The target is a thioredoxin-like fold domain-containing protein from a marine sediment metagenome: MKPNKVSITIISIPDCPPCDKLKIIIDDLLANNKFLKKYVTEVSIKRFSKKHNEFPVFQIYNNETGNLVYEVIGCYGQATVFWKLIKWIMPNGK

The starting binder is a nanobody: EVQLVESGGGVVQPGGSLRLSCVASRITVRDNFMAWYRQTPGNQRDWLATITIKGNTFYADSVKGRFTVSRDNAKNTVYLQMNSLRPEDTALYYCRDNDDDYWGQGTLVTVSS

Backbone model:
Amino acid sequence: MKPNKVSITIISIPDCPPCDKLKIIIDDLLANNKFLKKYVTEVSIKRFSKKHNEFPVFQIYNNETGNLVYEVIGCYGQATVFWKLIKWIMPNGK
Amino acid sequence: EVQLVESGGGVVQPGGSLRLSCVASRITVRDNFMAWYRQTPGNQRDWLATITIKGNTFYADSVKGRFTVSRDNAKNTVYLQMNSLRPEDTALYYCRDNDDDYWGQGTLVTVSS
């Protein structure tokens, strides 16, 4: 089973401490985990979305298919972010 | 309303090249994941290529090495350069804003002798 490369987007607004916290959590995970750093190819901040009225929005794209595979509103702890990344990097048991 | 308008399709011989364009309005291509798909009759649309917000590019195995996605942010346009075209590349080609799930109308590419 071959891991997927993924991209992360954080949809953020000005003056949003939970947006800032989520970015810090993601940066810290990538700085301290070589596997995640290899397979998370991009972390981007998008400053506006007319589709969303609560922030931050945490998005994962699968680069190997071009699809948005995960989207959730809110700031989660480091362990939760880690396991969501692992889920979408690793195929579902295949 | 968001519009994506593809152009540049046509008839080309095997081994030939085409460059497709996708002009966007009411979204900014720099700020969105933009993608190319293609569709043959009776089949689902197949993903071909993505250009990310930071400009990284990703390709389906079937087109890797032959197709190149790019963008011109000043013209709000996404391109697909298609080289070494084969008869199986004959399809309707679509530009998509993958973030917001908007599609263009498509541009037809026919590869035949």
């Amino acid at each position: 089973m071959k891991p997927n490369k993924v991209s992360i987007t954080i949809i953020s607004i000005p003056d949003c401490p939970p947006c800032d916290k989520l970015k810090i959590i993601i940066d810290d995970l990538l700085a301290n985990n070589k596997f995640l750093k290899k397979y998370v190819t991009e972390v981007s901040i998008k400053r506006f979305s007319k589709k969303h009225n609560e922030f931050p929005v945490f998005q994962i794209y699968n680069n190997e298919t071009g699809n948005l595979v995960y989207e959730v509103i809110g700031c989660y702890g480091q362990a939760t972010v880690f396991w969501k990344l692992i889920k979408w990097i690793m195929p579902n048991g295949k | 309303e968001v519009q994506l308008v593809e152009s540049g399709g046509g008839v080309v011989q095997p081994g030939g090249s085409l460059r497709l364009s996708c002009v966007a309005s009411r979204i900014t291509v720099r700020d969105n994941f933009m993608a190319w798909y293609r569709q043959t009759p009776g089949n689902q649309r197949d993903w071909l290529a993505t250009i990310t917000i930071k400009g990284n590019t990703f390709y389906a195995d079937s087109v890797k090495g032959r197709f190149t996605v790019s963008r011109d942010n000043a013209k709000n346009t996404v391109y697909l350069q298609m080289n070494s075209l084969r008869p199986e590349d004959t399809a309707l080609y679509y530009c998509r804003d993958n973030d917001d799930d908007y599609w263009g109308q498509g541009t037809l590419v026919t590869v035949s002798s």

The site spans target strands carrying Ser7, Thr9, Glu42, Ser44, Lys46 and Tyr61, along with loops that include Phe48 to Lys51 and Asn63 to Thr65. The nanobody meets it with all three CDR loops and framework Trp47. Residues are numbered sequentially along each chain. All structures and binding effects here are predicted by computation, not measured in a laboratory.

Each step makes one change to the parent sequence, meaning the best design so far.

Binder Ile53, in CDR2, rests against target Ser44. Is predicted binding gained or reduced by changing Ile53 to Ala? Reduced, so Ile53 stays. The variant has no reliable pose, perhaps because a methyl group is too small to fill the space against the strand.

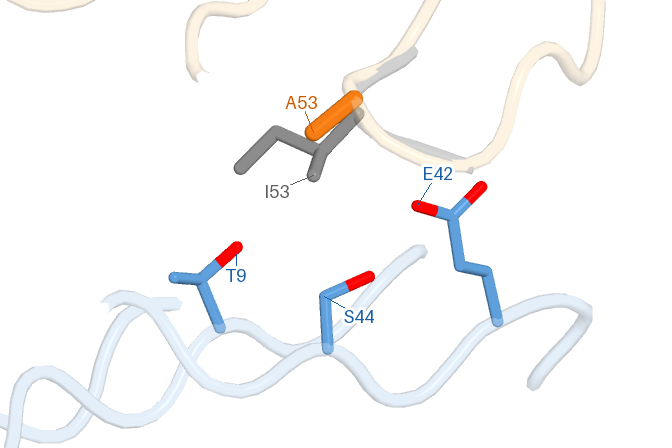
Ile53 to Ala, laid onto the parent's pose near target Thr9, Glu42 and Ser44, with the old side chain gray, the new one orange and target residues blue. Throughout, dashed lines are the polar contacts of just the one model drawn; the text goes by what most predictions agree on, which may be fewer bonds.

In CDR3, binder Asp99 forms a salt bridge with target Lys46 and hydrogen bonds to Tyr61 and, through its own backbone, Lys51. Does the Asp99 to Ser variant hold the modelled target more tightly? Seemingly yes, and it becomes the parent sequence. Serine keeps the Tyr61 bond and packs against that ring, while binder Ile53 gains contact with target Thr9. Despite the lost salt bridge, a small neutral hydroxyl may suit this spot better than a carboxylate, which is costly to strip of water.

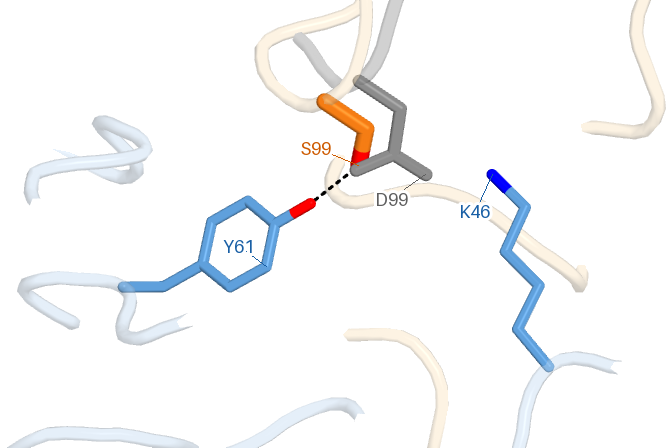
Asp99 to Ser, with target Lys46 and Tyr61.

Binder Arg96, also in CDR3, hydrogen bonds to target Asn67. Compare the Arg96 to His variant with the parent sequence: which is predicted to bind more tightly? The parent does. Histidine makes no lasting contact with the target, probably for lack of reach, and binder Ile53 loses touch with target Thr9.

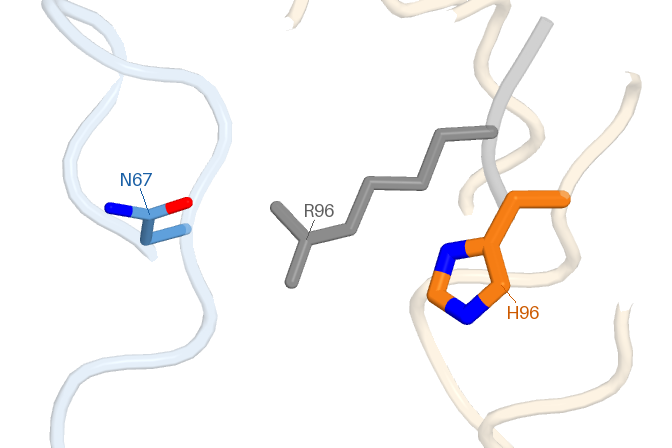
Arg96 to His, with target Asn67.

Binder Ile53 now lies against target Thr9 and Ser44. Does changing Ile53 to His tend to improve or spoil predicted binding? It tends to spoil it, and is dropped. Histidine touches and hydrogen bonds to Thr9 but leaves Ser44. A flat, polar ring may fit less snugly than isoleucine's branched hydrocarbon.

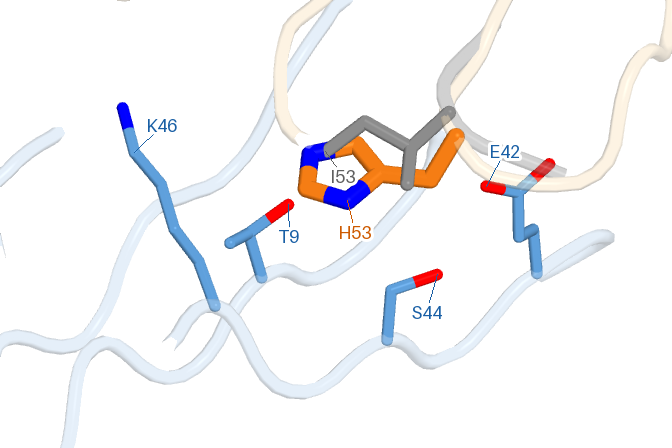
Ile53 to His, with target Thr9, Glu42, Ser44 and Lys46.

Binder Lys54, in CDR2, lies along target Glu42, bonds to it through its own backbone, and also hydrogen bonds to the backbone of target Val43. Is predicted binding gained or reduced with Lys54 to Phe? Greatly reduced, so lysine remains. No trustworthy pose emerges. A flexible, positive side chain probably suits the neighborhood of Glu42 far better than a hydrophobic one.

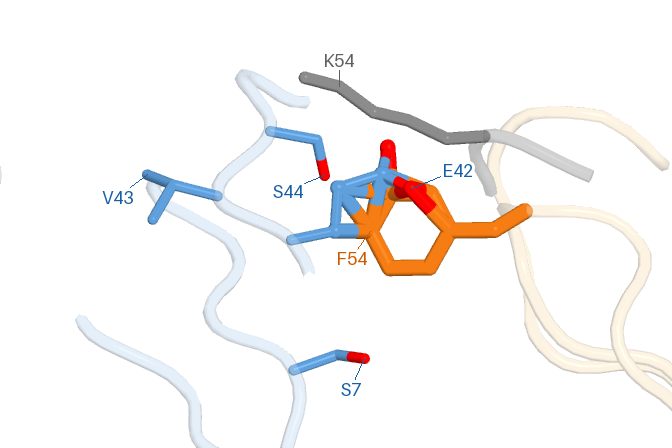
Lys54 to Phe, with target Ser7, Glu42, Val43 and Ser44.

Binder Thr50, in CDR2, touches target Gly66. Is the Thr50 to Val variant expected to hold on more tightly? Seemingly not; its grip stays similar, and the parent is kept. Valine has nearly the same shape and makes the same contact, suggesting that the hydroxyl adds little.

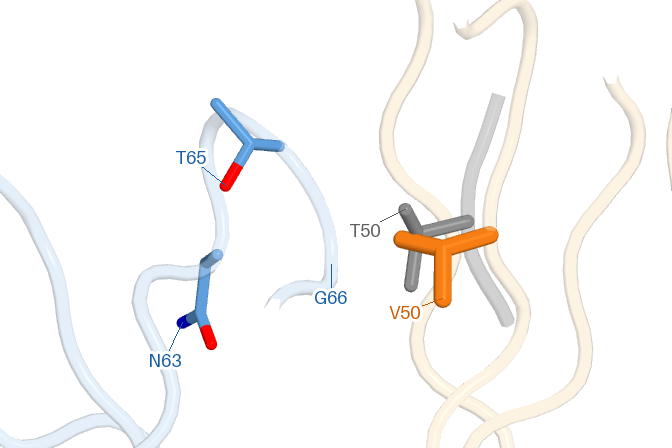
Thr50 to Val, with target Asn63, Thr65 and Gly66.

In CDR1, binder Phe33 sits against target Ser7 and Tyr61. Which is predicted to bind more tightly, the Phe33 to Met variant or the parent? Neither; they look equivalent, and Phe33 stays. Methionine keeps only the Tyr61 contact, so nonpolar packing there may matter more than having a ring.

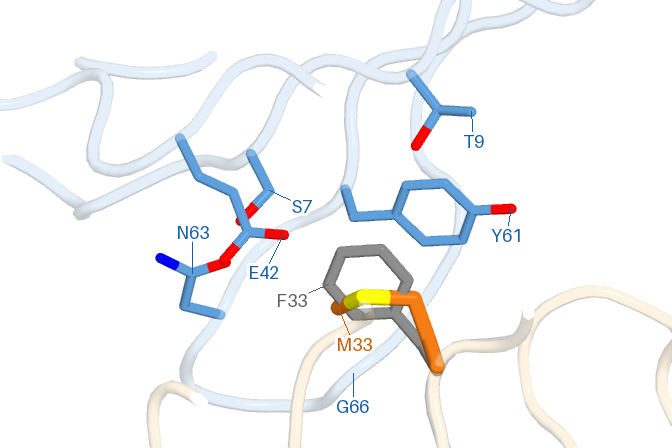
Phe33 to Met, with target residues including Ser7 and Tyr61.

Binder Asp100, in CDR3, meets target Lys51 through a salt bridge, packing and a backbone hydrogen bond. Does changing Asp100 to Glu tend to improve or spoil modelled binding? It tends to improve it, and joins the parent sequence. Glutamate pairs with target Lys46 instead, and both touches and hydrogen bonds to Ser49. Binder Val2 also meets target Lys50. The extra methylene probably carries the same charge to a better position among these lysines.

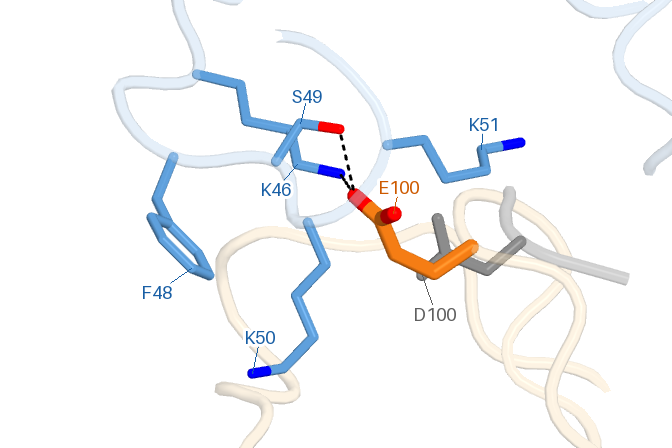
Asp100 to Glu, with target Lys46 and the loop from Phe48 to Lys51.

Binder Ile53 contacts target Thr9 and Ser44, and its backbone bonds to Glu42. Is predicted binding gained or reduced with Ile53 to Arg? Reduced, and the parent stands. Arginine touches target Thr9 and Lys46 and hydrogen bonds to Ser44 and the Ile45 backbone. However, binder Glu100 loses its bond to target Ser49 while gaining a salt bridge to Lys51, and binder Val2 leaves target Lys50. A long, positive side chain beside Lys46 may unsettle that arrangement.

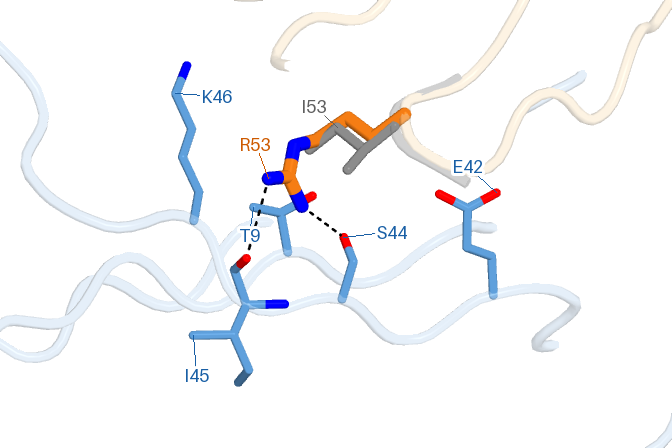
Ile53 to Arg, with target Thr9, Glu42, Ser44, Ile45 and Lys46.

Binder Phe58, in CDR2, rests on target Asn63. Does the Phe58 to Trp variant grip the modelled target more tightly? Seemingly not; its grip stays similar, so the parent is unchanged. The larger ring reaches target Lys5 and Thr41 as well as Asn63, but the wider contact brings no clear benefit here.

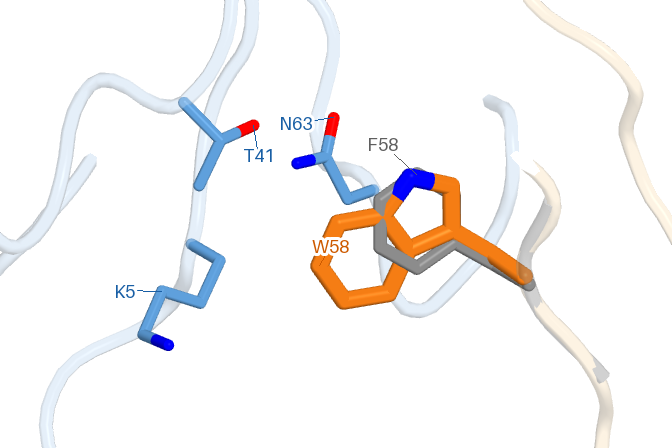
Phe58 to Trp, with target Lys5, Thr41 and Asn63.

Binder Asn98, in CDR3, hydrogen bonds to the backbone of target Gly66. Compare the Asn98 to Val variant with the parent: which is expected to bind more tightly? The variant, which becomes the parent sequence. Valine gives up that bond and packs against target Tyr61, while binder Glu100 gains bonds to the backbone of target Lys50 and Lys51. Binder Trp47 trades a bond to target Thr65 for packing on Gly66, and binder Thr50 and Ile53 lose touch with target Gly66 and Thr9, respectively. Nonpolar contact with the tyrosine, and better seating of CDR3, plausibly outweigh the losses.

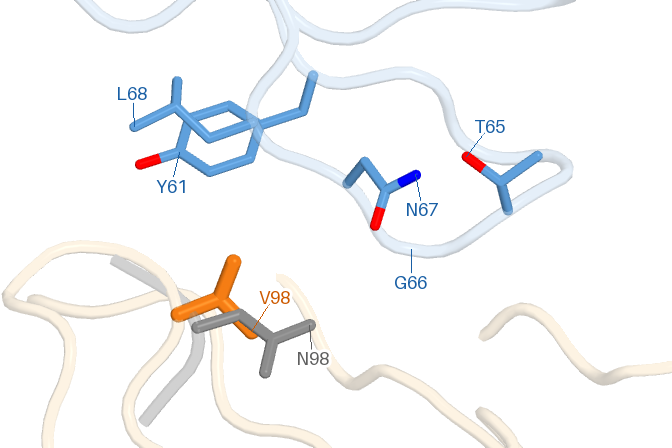
Asn98 to Val, with target Tyr61 and the stretch from Thr65 to Leu68.

In this parent, binder Ile53 touches target Ser44 and Lys46. Does changing Ile53 to Val tend to improve or spoil predicted binding? It tends to spoil it badly, so isoleucine stays. Valine keeps Ser44 and makes a backbone bond to target Glu42, but no longer reaches Lys46, which also loses its bond to binder Asp31. With smaller, ring-shaped and longer replacements all faring worse, this position seems to need isoleucine's particular size and shape.

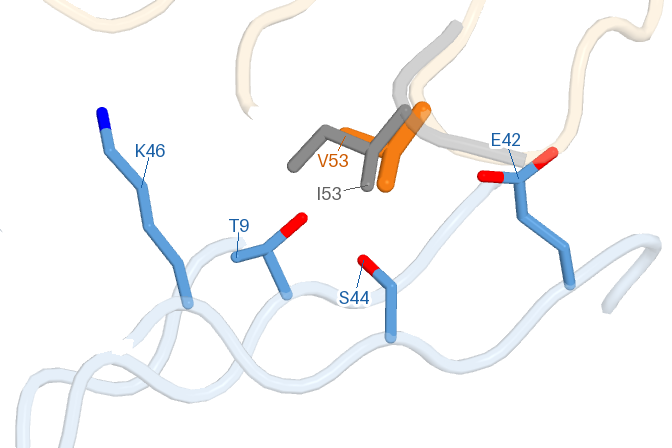
Ile53 to Val, with target Thr9, Glu42, Ser44 and Lys46.

Binder Glu100 holds a salt bridge to target Lys46, touches and bonds to Ser49, and bonds to the backbone of Lys50 and Lys51. Is predicted binding gained or reduced with Glu100 to Asn? Sharply reduced, and the change is discarded. Asparagine only grazes Lys51. Binder Val2, Asp31 and Lys54 lose contacts too, and new ones from binder Tyr37, Phe58 and Arg96 do not compensate. Shorter and uncharged, asparagine probably cannot anchor this lysine-rich loop.

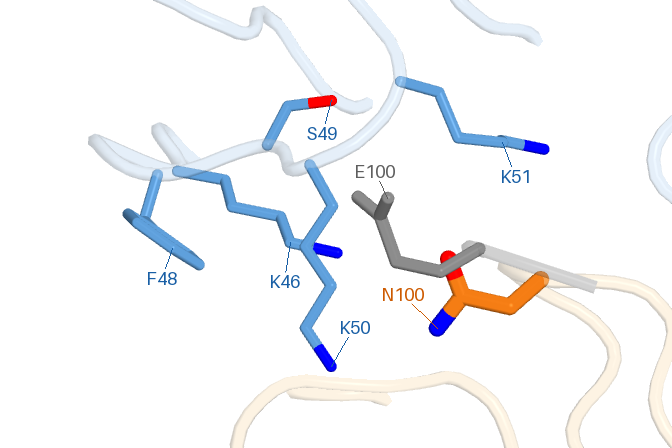
Glu100 to Asn, with target Lys46 and the loop from Phe48 to Lys51.

Binder Asp31, in CDR1, bonds through its backbone to target Lys46. Is the Asp31 to Tyr variant predicted to hold on more tightly? Seemingly not; its grip loosens greatly, and Asp31 is kept. The backbone bond survives and binder Arg26 gains one to target Lys50, though binder Glu100 loses its bond to target Lys51. These shifts hardly explain so large a drop; losing a negative charge near the target's lysines may contribute.

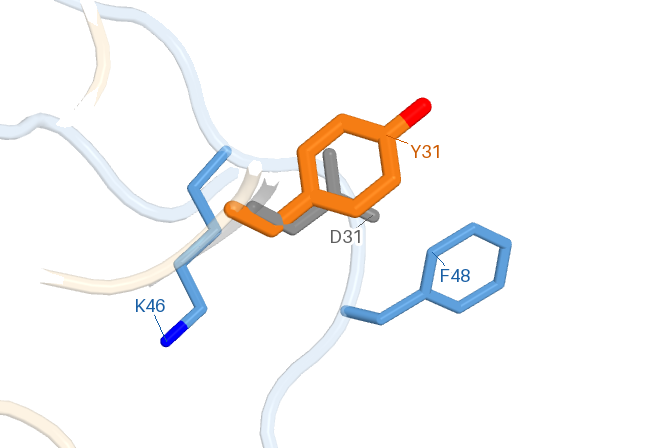
Asp31 to Tyr, with target Lys46 and Phe48.

Binder Phe58 still rests on target Asn63, in a parent that now carries Val98. Which is predicted to bind more tightly, the Phe58 to Trp variant or this parent? The variant, and it is carried forward. Tryptophan covers target Lys5, Thr41 and Asn63, just as it did when it made no clear difference, so its contacts do not explain the contrast. Val98 may seat the binder so that the broader ring pays off.

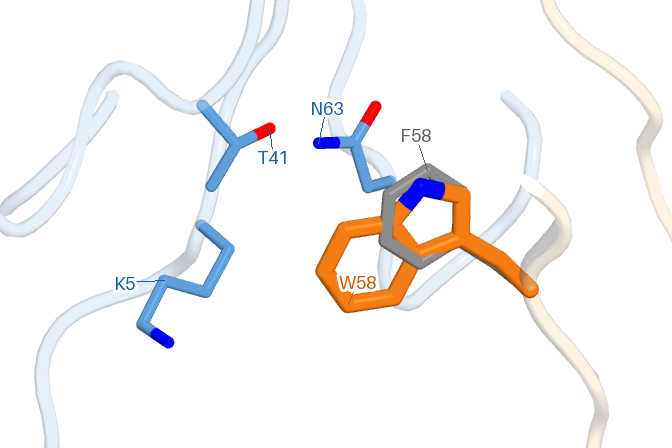
Phe58 to Trp in the parent carrying Val98, with target Lys5, Thr41 and Asn63.

Binder Glu100 retains its links to target Lys46, Ser49, Lys50 and Lys51. Does changing Glu100 to Trp tend to improve or spoil modelled binding? It tends to spoil it severely, so glutamate stays. Tryptophan merely leans on Lys51. Binder Val2, Asp31 and Lys54 again lose contacts, while binder Tyr37, Ile53 and Trp58 gain some. As with asparagine, the missing carboxylate is the likely cause, and bulk does not replace it.

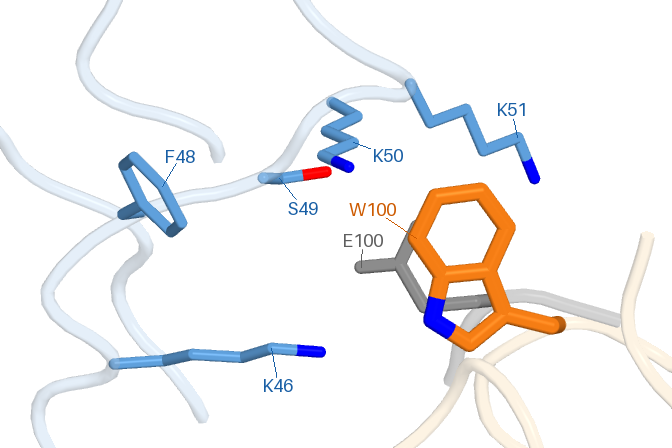
Glu100 to Trp, with target Lys46 and the loop from Phe48 to Lys51.

Binder Lys54 lies against target Glu42 and Ser44, with a backbone bond to Glu42. Is predicted binding gained or reduced with Lys54 to Leu? Greatly reduced, and the parent is retained. The binder adopts a different pose, with leucine against target Glu54. Like phenylalanine, leucine is hydrophobic and uncharged, which suggests that lysine helps hold CDR2 in place beside Glu42.

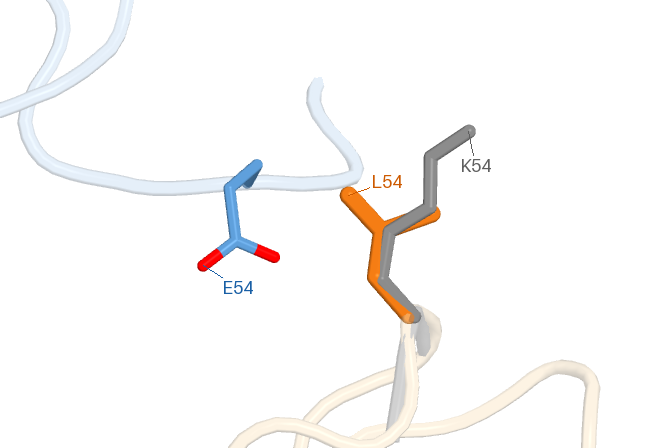
Lys54 to Leu, with the parent binder laid onto the variant's pose and target Glu54 shown.

The best design overall combines Phe58 to Trp, Asn98 to Val, Asp99 to Ser and Asp100 to Glu. It is predicted to bind far better than the starting nanobody, with a confidently modelled interface.

Its sequence is: EVQLVESGGGVVQPGGSLRLSCVASRITVRDNFMAWYRQTPGNQRDWLATITIKGNTWYADSVKGRFTVSRDNAKNTVYLQMNSLRPEDTALYYCRDVSEDYWGQGTLVTVSS

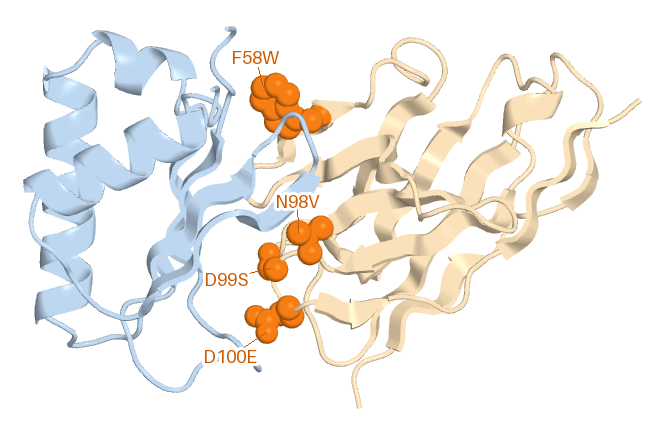
The whole final complex, with the target pale blue, the binder pale orange and the side chains that differ from the start as orange spheres.

Against this target, the predictions favor three main anchors. At target Lys46 and the Ser49 to Lys51 loop, they favor a long acidic side chain, binder Glu100, with binder Asp31 and Asn32 also bonding to Lys46. Along target Glu42 and Ser44, they favor binder Ile53 for shape and Lys54 for flexibility and charge, while binder Thr52 and Asn56 hydrogen bond to Glu42. Around target Tyr61, they favor nonpolar packing from binder Val98 and Phe33 (or methionine), plus the small hydroxyl of Ser99.

Toward the edge, binder Trp47 covers target Glu64 to Gly66, and binder Trp58 is favored over phenylalanine once Val98 is present. Binder position 50 accepts threonine or valine. The predictions argue against reshaping binder Ile53, putting a hydrophobic residue at 54, removing the acid at 100, or introducing tyrosine at 31 or histidine at 96.